Student: The target is the peptidase propeptide and YPEB domain-containing protein from Comamonadaceae.

Target sequence: MQKSRIFFGLASAGTLLALATAWMHSALDVTATQADKVMEPTEQETSKSLCGQFHLDLEQFNRKLRGSTSIPIKRWSEYPWLPCYYAARVDGIEYRLRLGGLVEIRGTDDHVREYRHWQD

Starting minibinder: MLKEVYEILKKEFATPEAKEVIGKADLFLDERNVKLSDDGKSIIVHVIALELPEEVQEKIAEIIKNVLKKNGYGDIKIEVRFFTQNQ

Structure prediction before any mutation:
Amino acid sequence: MQKSRIFFGLASAGTLLALATAWMHSALDVTATQADKVMEPTEQETSKSLCGQFHLDLEQFNRKLRGSTSIPIKRWSEYPWLPCYYAARVDGIEYRLRLGGLVEIRGTDDHVREYRHWQD
Amino acid sequence: MLKEVYEILKKEFATPEAKEVIGKADLFLDERNVKLSDDGKSIIVHVIALELPEEVQEKIAEIIKNVLKKNGYGDIKIEVRFFTQNQ
Repeated sequence: MQKSRIFFGLASAGTLLALATAWMHSALDVTATQADKVMEPTEQETSKSLCGQFHLDLEQFNRKLRGSTSIPIKRWSEYPWLPCYYAARVDGIEYRLRLGGLVEIRGTDDHVREYRHWQD
Repeated sequence: MLKEVYEILKKEFATPEAKEVIGKADLFLDERNVKLSDDGKSIIVHVIALELPEEVQEKIAEIIKNVLKKNGYGDIKIEVRFFTQNQ
């Protein structure tokens, strides 16, 4: 009986700490109420076609945004750039899911504050 | 350096010789897809196309490495990466 109370206390404390740590390292706690597709100017047919096939509804946008993983800013070079993304603004912060796997988190000054990686 | 690399590649892929290798495939070329690696020791070139058979990808990678070597970039590692809808 004394063992059981100790196990409950230790398990509960360890679980809460682990969840809080995981939340701070991997989870993005943001829900957009609207996400709009942005097509940057391009004259090249391949980018027009790839971007034209890129579709996210709001539920998909939020799922992929929340499921994204933080990456060091300097690792943006690992991902291709294509001229289209879905964007949402929440509390003055812009979240862009760019085709190719980059998430761009931009503050009110339009500078990228964080990159994340999202998977299709 | 990265803009110069992009301009070299843009010029190379406009040649009839390169177009013969690419065939009907159309490449998306943009200077934002010529990048320096995280450690600064490599140039990463992202080649983007709708469809690009693996055999053609290998030939494109060879073209990129050869033209950059000829134009003074033989002393830096060149990484060629492909983004396609299928394959």

All structures and outcomes here come from computation, not experiment.

Is the binder's D38S mutant predicted to bind more tightly than the starting design?

Tutor: Yes, more tightly, and it becomes the current lead. In a binder loop, D38 rests against target K74 and forms a salt bridge with R75. Serine gives up the bridge but touches both residues, suggesting that a small neutral side chain is enough here.

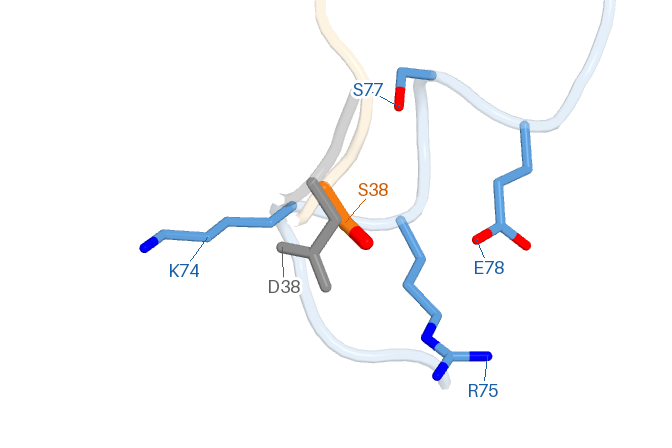
D38S, with the old side chain in gray, the new one in orange, and target K74, R75, S77 and E78 in blue. Here and below, any dashes link polar atoms that lie close in one sampled model; a bond that most other predictions lack is treated as absent in the text.

Student: True or false: relative to the current lead, K35R is expected to favor binding.

Tutor: False; predicted binding is about the same, so lysine stays. On the binder's first strand, K35 lies against target W76 and S77 and hydrogen-bonds to the Y79 backbone. Arginine keeps all this and adds a bond to the W76 backbone, without evident benefit.

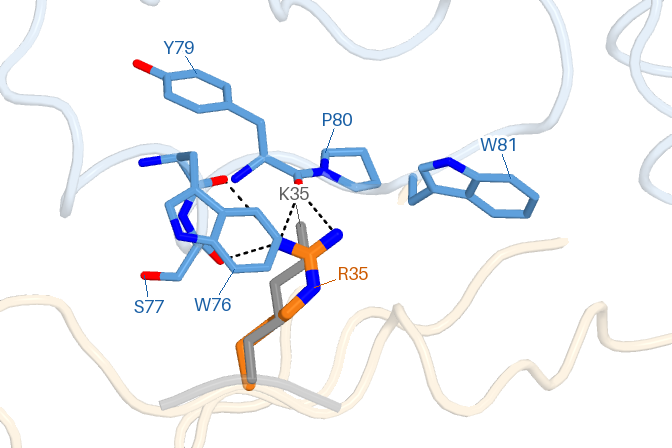
K35R beside target W76, S77 and Y79.

Student: Is D26H with R32I a predicted gain or loss for binding?

Tutor: Seemingly a large loss. In the current lead, the backbone of loop residue D26 bonds to target T46, while binder R32 leans on target W81. The mutant cannot be placed reliably, so its contacts are unknown, and neither mutation can be singled out.

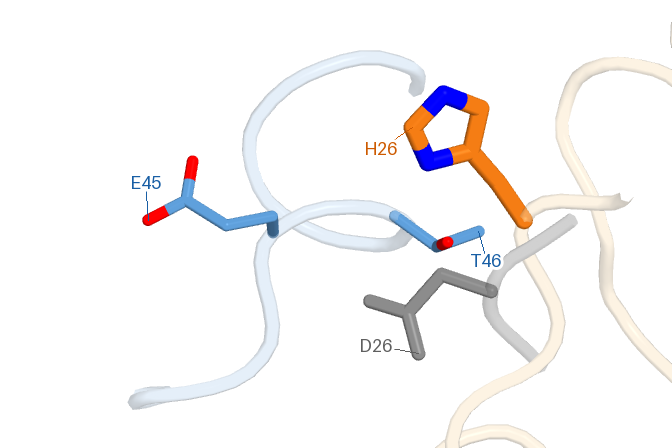
D26H near target E45 and T46, with the mutant laid onto the earlier design's pose.

Student: Does the mutant with L29F and H46E bind more tightly in the model?

Tutor: No, less tightly. Loop residue 29 loses its backbone hydrogen bond to target Q44. On the second strand, H46 bonds to the target's S77 backbone and covers E78, Y79 and P80; glutamate keeps P80 and bonds to the W81 backbone instead. Either mutation could be responsible.

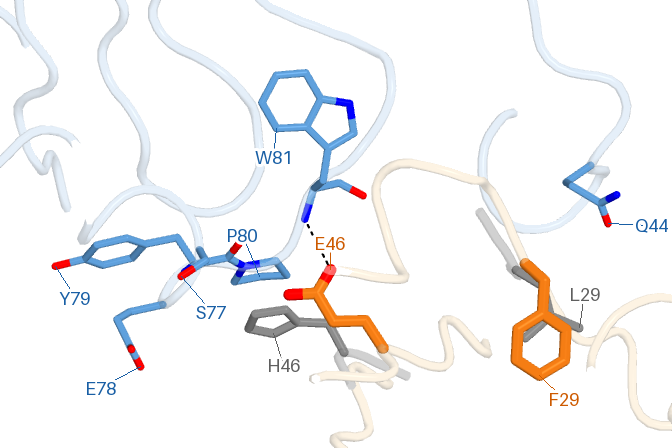
H46E and L29F with target Q44, S77, P80 and W81.

Student: True or false: L27F would favor binding in the model.

Tutor: False; it would disfavor it. This loop leucine only grazes target Q44 and T46, and phenylalanine grazes just T46. However, its binder neighbors D26 and L29 lose their backbone hydrogen bonds to the target, so the ring may be displacing the loop.

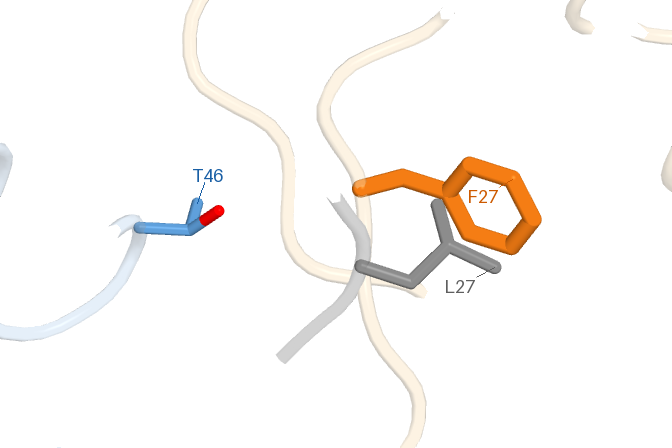
L27F near target T46.

Student: Would you call L29N with S38N a gain or a loss?

Tutor: A large predicted loss. Binder residue 29 exchanges its backbone bond to target Q44 for simple contact and a bond to S47. Binder N38 retains target K74 but not R75. Binder F28 also separates from target Q44, T46 and S47, which may matter, though the mutations' effects cannot be separated.

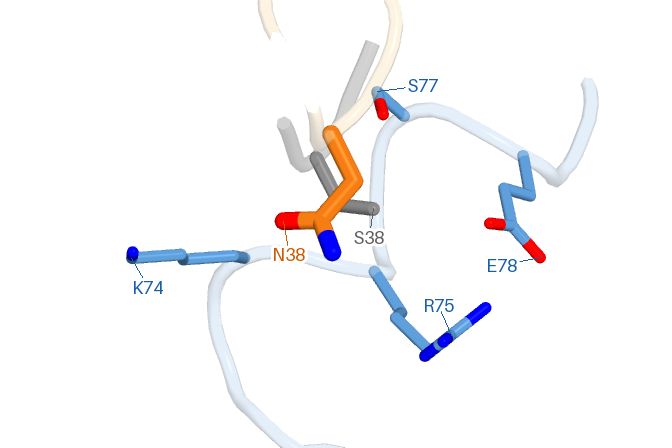
S38N beside target K74, R75, S77 and E78.

Student: Is K35M expected to bind more tightly than the current lead?

Tutor: No, less tightly. Methionine still lies against target W76 and S77 but cannot donate lysine's hydrogen bond to the Y79 backbone. Since arginine is tolerated, this position may prefer a polar tip.

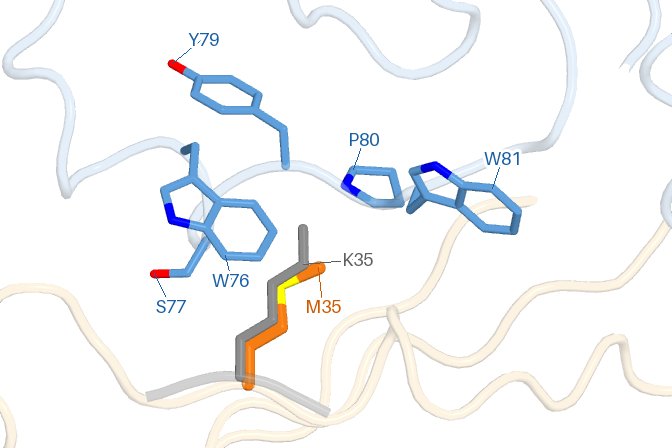
K35M with target W76, S77 and Y79.

Student: True or false: A49P is predicted to favor binding.

Tutor: False; it is predicted to disfavor binding. Both alanine and proline only brush target T46 and L50 from this loop. Binder Q85 loses a hydrogen bond to target Q53, perhaps because proline constrains the backbone, but the local contacts offer no explanation.

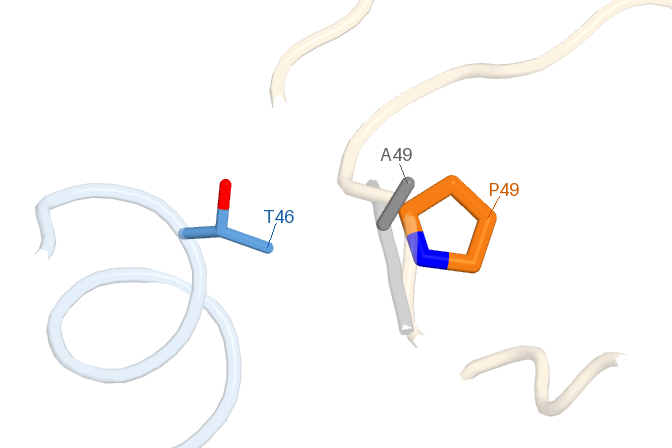
A49P near target T46.

Student: Is K35Q with Q85P a computed gain or loss?

Tutor: Seemingly a gain, and both join D38S in the current lead. Binder Q35 stays polar and against target W76 and S77, though without the Y79 bond. Loop residue 85 trades its bond to target Q53 for nonpolar contact with L50 and L99, and binder F28 gains target L50 and L82. Better hydrophobic packing is a plausible reason, but this pair isolates neither mutation.

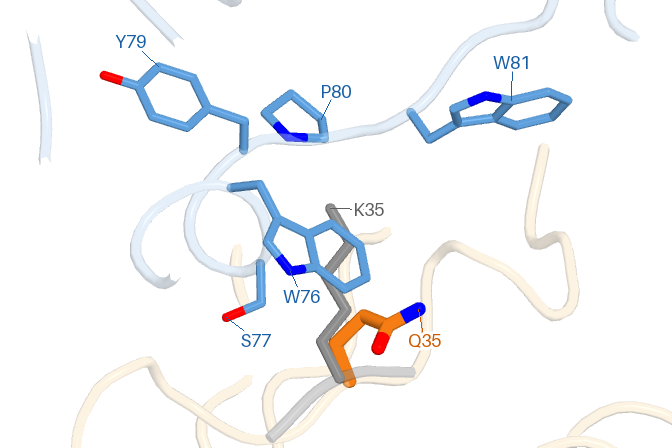
K35Q beside target W76, S77 and Y79.

Student: Does N33T tighten predicted binding relative to this lead?

Tutor: No, it weakens it. Loop residue N33 both rests on target W81 and hydrogen-bonds to its backbone. Threonine hardly reaches W81, probably because its polar group sits closer to the main chain. Binder R32 also loses a salt bridge with target E40.

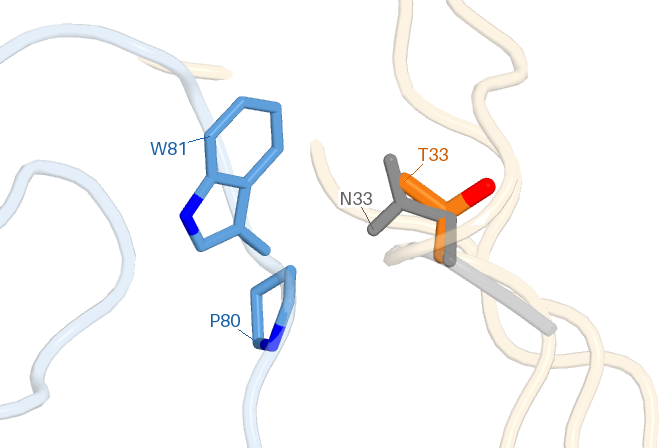
N33T with target P80 and W81.

Student: True or false: N33D would favor binding in the model.

Tutor: False; it would strongly disfavor it. Aspartate keeps the bond to the target's W81 backbone but loses the packing, and binder F28 parts from target L50, W81 and L82. Aspartate is shaped much like asparagine, so its charge is the likely problem.

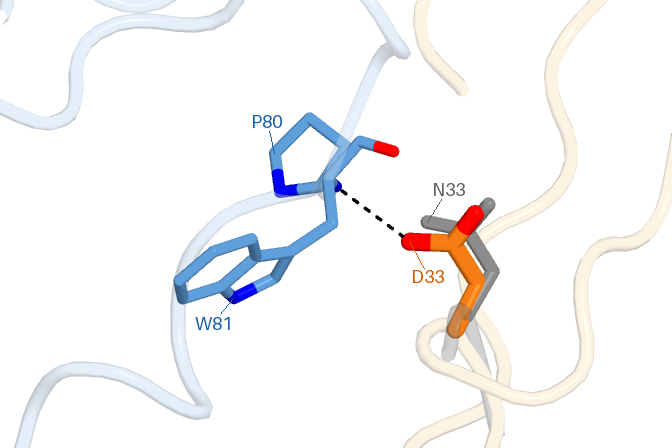
N33D with target P80 and W81.

Student: In your view, is H46F with P85K a gain or a loss?

Tutor: Seemingly neither; the prediction is a wash, and the lead stands. Binder F46 covers target E78, Y79 and P80 without histidine's bonds to the S77 and Y79 backbones. Binder K85 touches target Q53 instead of L50 and L99. A ring may suffice at 46, or the two effects may cancel.

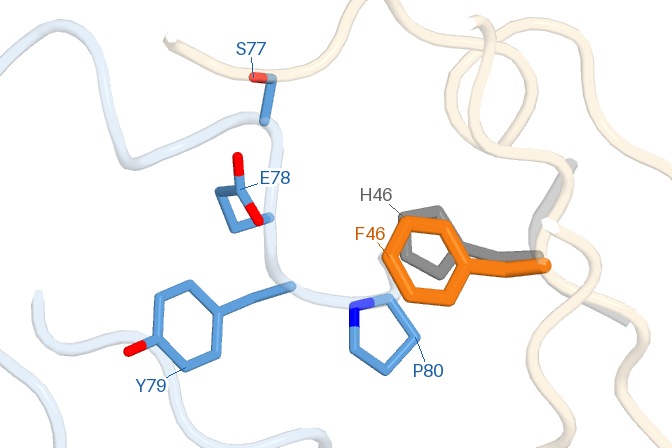
H46F beside target S77, E78, Y79 and P80.

Student: Is F28H modelled to bind more tightly than the current lead?

Tutor: No, far less tightly. Loop residue F28 nestles among target Q44, S47, L50, W81, L82 and P83. Histidine hydrogen-bonds to Q44 and S47 and keeps L50, but loses the rest. Polar bonds apparently cannot replace a nonpolar ring in this largely hydrophobic site.

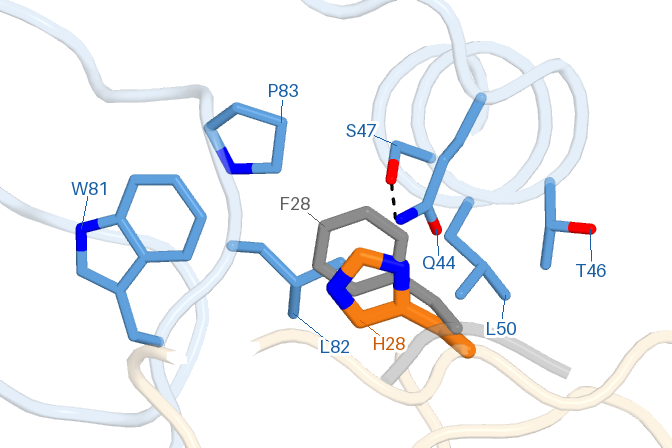
F28H among target Q44, S47, L50, W81, L82 and P83.

Student: True or false: R32Q is expected to favor binding.

Tutor: False; it is expected to disfavor binding. Glutamine still touches target W81 but lacks the charge for arginine's salt bridge with E40. Binder F28 and D30 also lose contact with W81, so arginine may help position the whole loop.

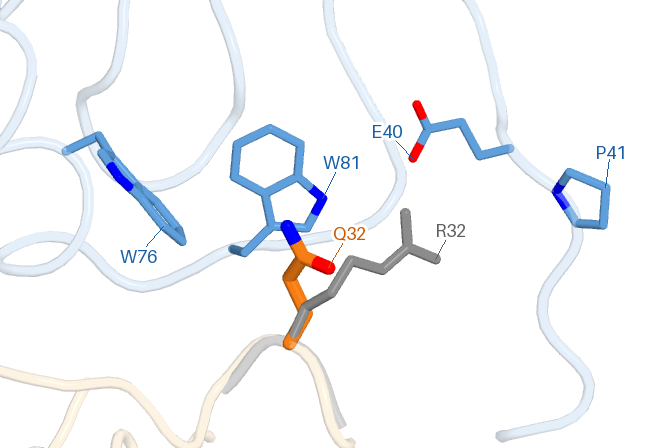
R32Q near target E40, W76 and W81.

Student: Does L29D with D30K come out as a gain or a loss?

Tutor: A large predicted loss. Binder D29 touches target Q44 without the earlier backbone bond, and loop residue 30 leaves target W81 and just skims T42. Binder F28 loses target Q44, S47 and L50. The loop seems to shift, through either mutation or both.

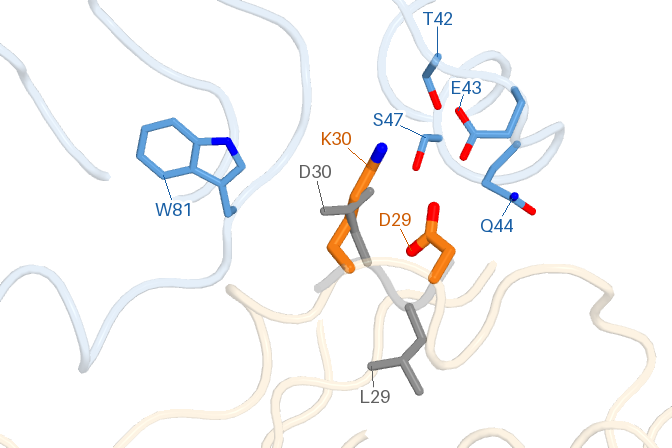
L29D and D30K with target T42, Q44, S47 and W81.

Student: Is the mutant with D26N and R32Y predicted to bind more tightly?

Tutor: No, far less tightly. Binder residue 26 retains only faint contact with target T46, and Y32 keeps target W81 but loses the E40 bridge. Binder F28 again comes away from target L50, W81 and L82. Each mutation's share is unclear.

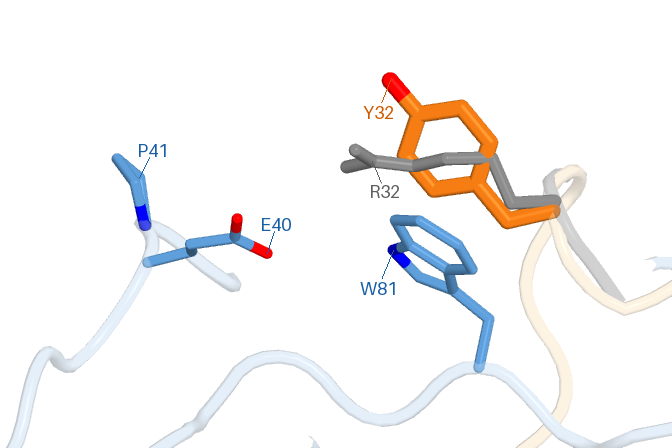
R32Y near target E40, P41 and W81.

Student: True or false: F83W would favor binding in the model.

Tutor: True, and it enters the current lead. On the third strand, F83 contacts target P80, L82, L99 and G100, while tryptophan keeps only P80 and G100. Elsewhere, binder I48 reaches target L99, binder D30 bonds to target Q44, and binder R81 swaps its salt bridge with target E78 for a bond to that residue's backbone. The larger ring may help indirectly, by adjusting the fit.

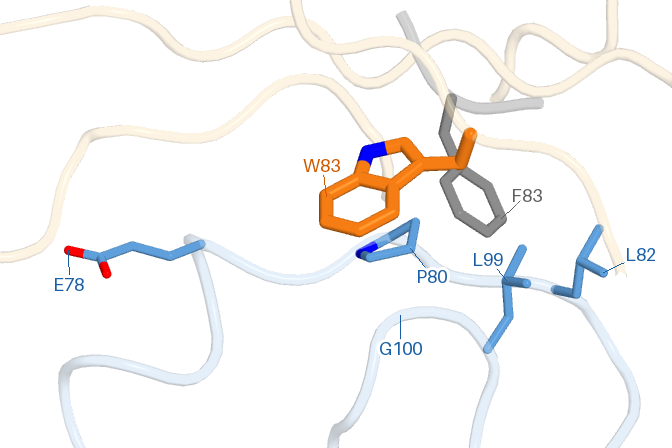
F83W beside target P80, L82, L99 and G100.

Student: Is P85Q, which restores the starting residue, a predicted gain or loss?

Tutor: Seemingly a loss, so proline stays. P85 now sits against target L50, Q53 and F54. Glutamine keeps L50 and bonds to Q53 but loses F54, while binder F28 loses target L50 and L82. This single mutation suggests that proline also contributes to the earlier gain alongside K35Q.

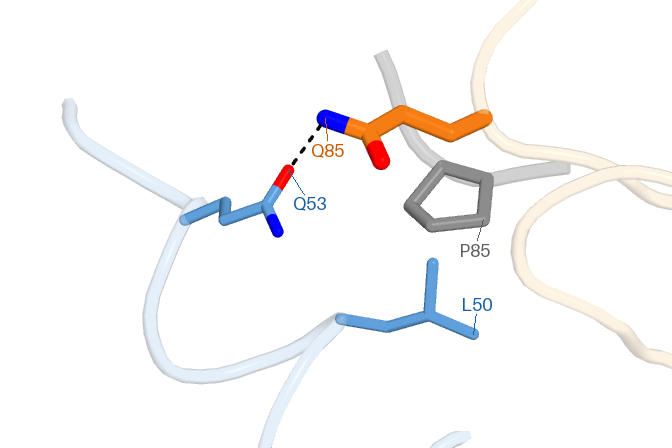
P85Q near target L50 and Q53, with the old binder laid onto the new pose.

Student: Which design is best overall?

Tutor: The one carrying D38S, K35Q, F83W and Q85P. It is predicted to bind far better than the start, with a confidently modelled interface.

Final sequence: MLKEVYEILKKEFATPEAKEVIGKADLFLDERNVQLSSDGKSIIVHVIALELPEEVQEKIAEIIKNVLKKNGYGDIKIEVRFWTPNQ

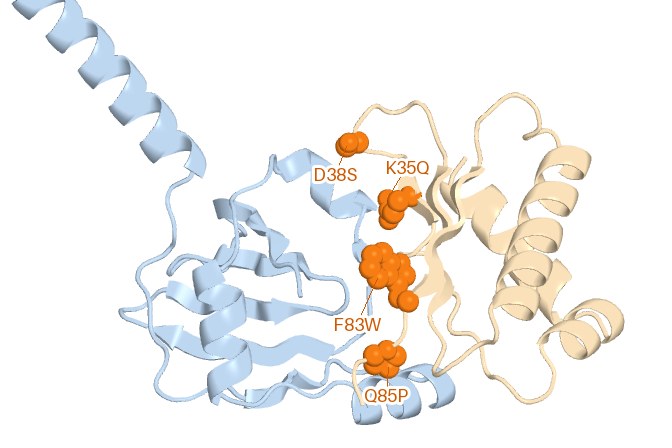
The final complex, with the target in pale blue, the binder in pale orange, and side chains that differ from the start as orange spheres.

Student: What does this target want from a binder?

Tutor: The predictions favor nonpolar coverage of target L50 and the stretch from P80 to P83. On the binder, that means phenylalanine at 28, supported by I48, tryptophan at 83 and proline at 85. Around target W81, they favor neutral asparagine at binder position 33 and arginine at 32, although the E40 bridge is not among the final contacts.

Along target K74 to Y79, the preferred binder has a small serine at 38, a polar side chain at 35 and a ring at 46, though 46 is never changed alone.

The predictions argue against histidine at 28, threonine or aspartate at 33, methionine at 35, extra bulk at 27 and proline at 49. Above all, they favor preserving the binder loop from 26 to 33: every mutant that alters it fares worse, even when it gains new hydrogen bonds.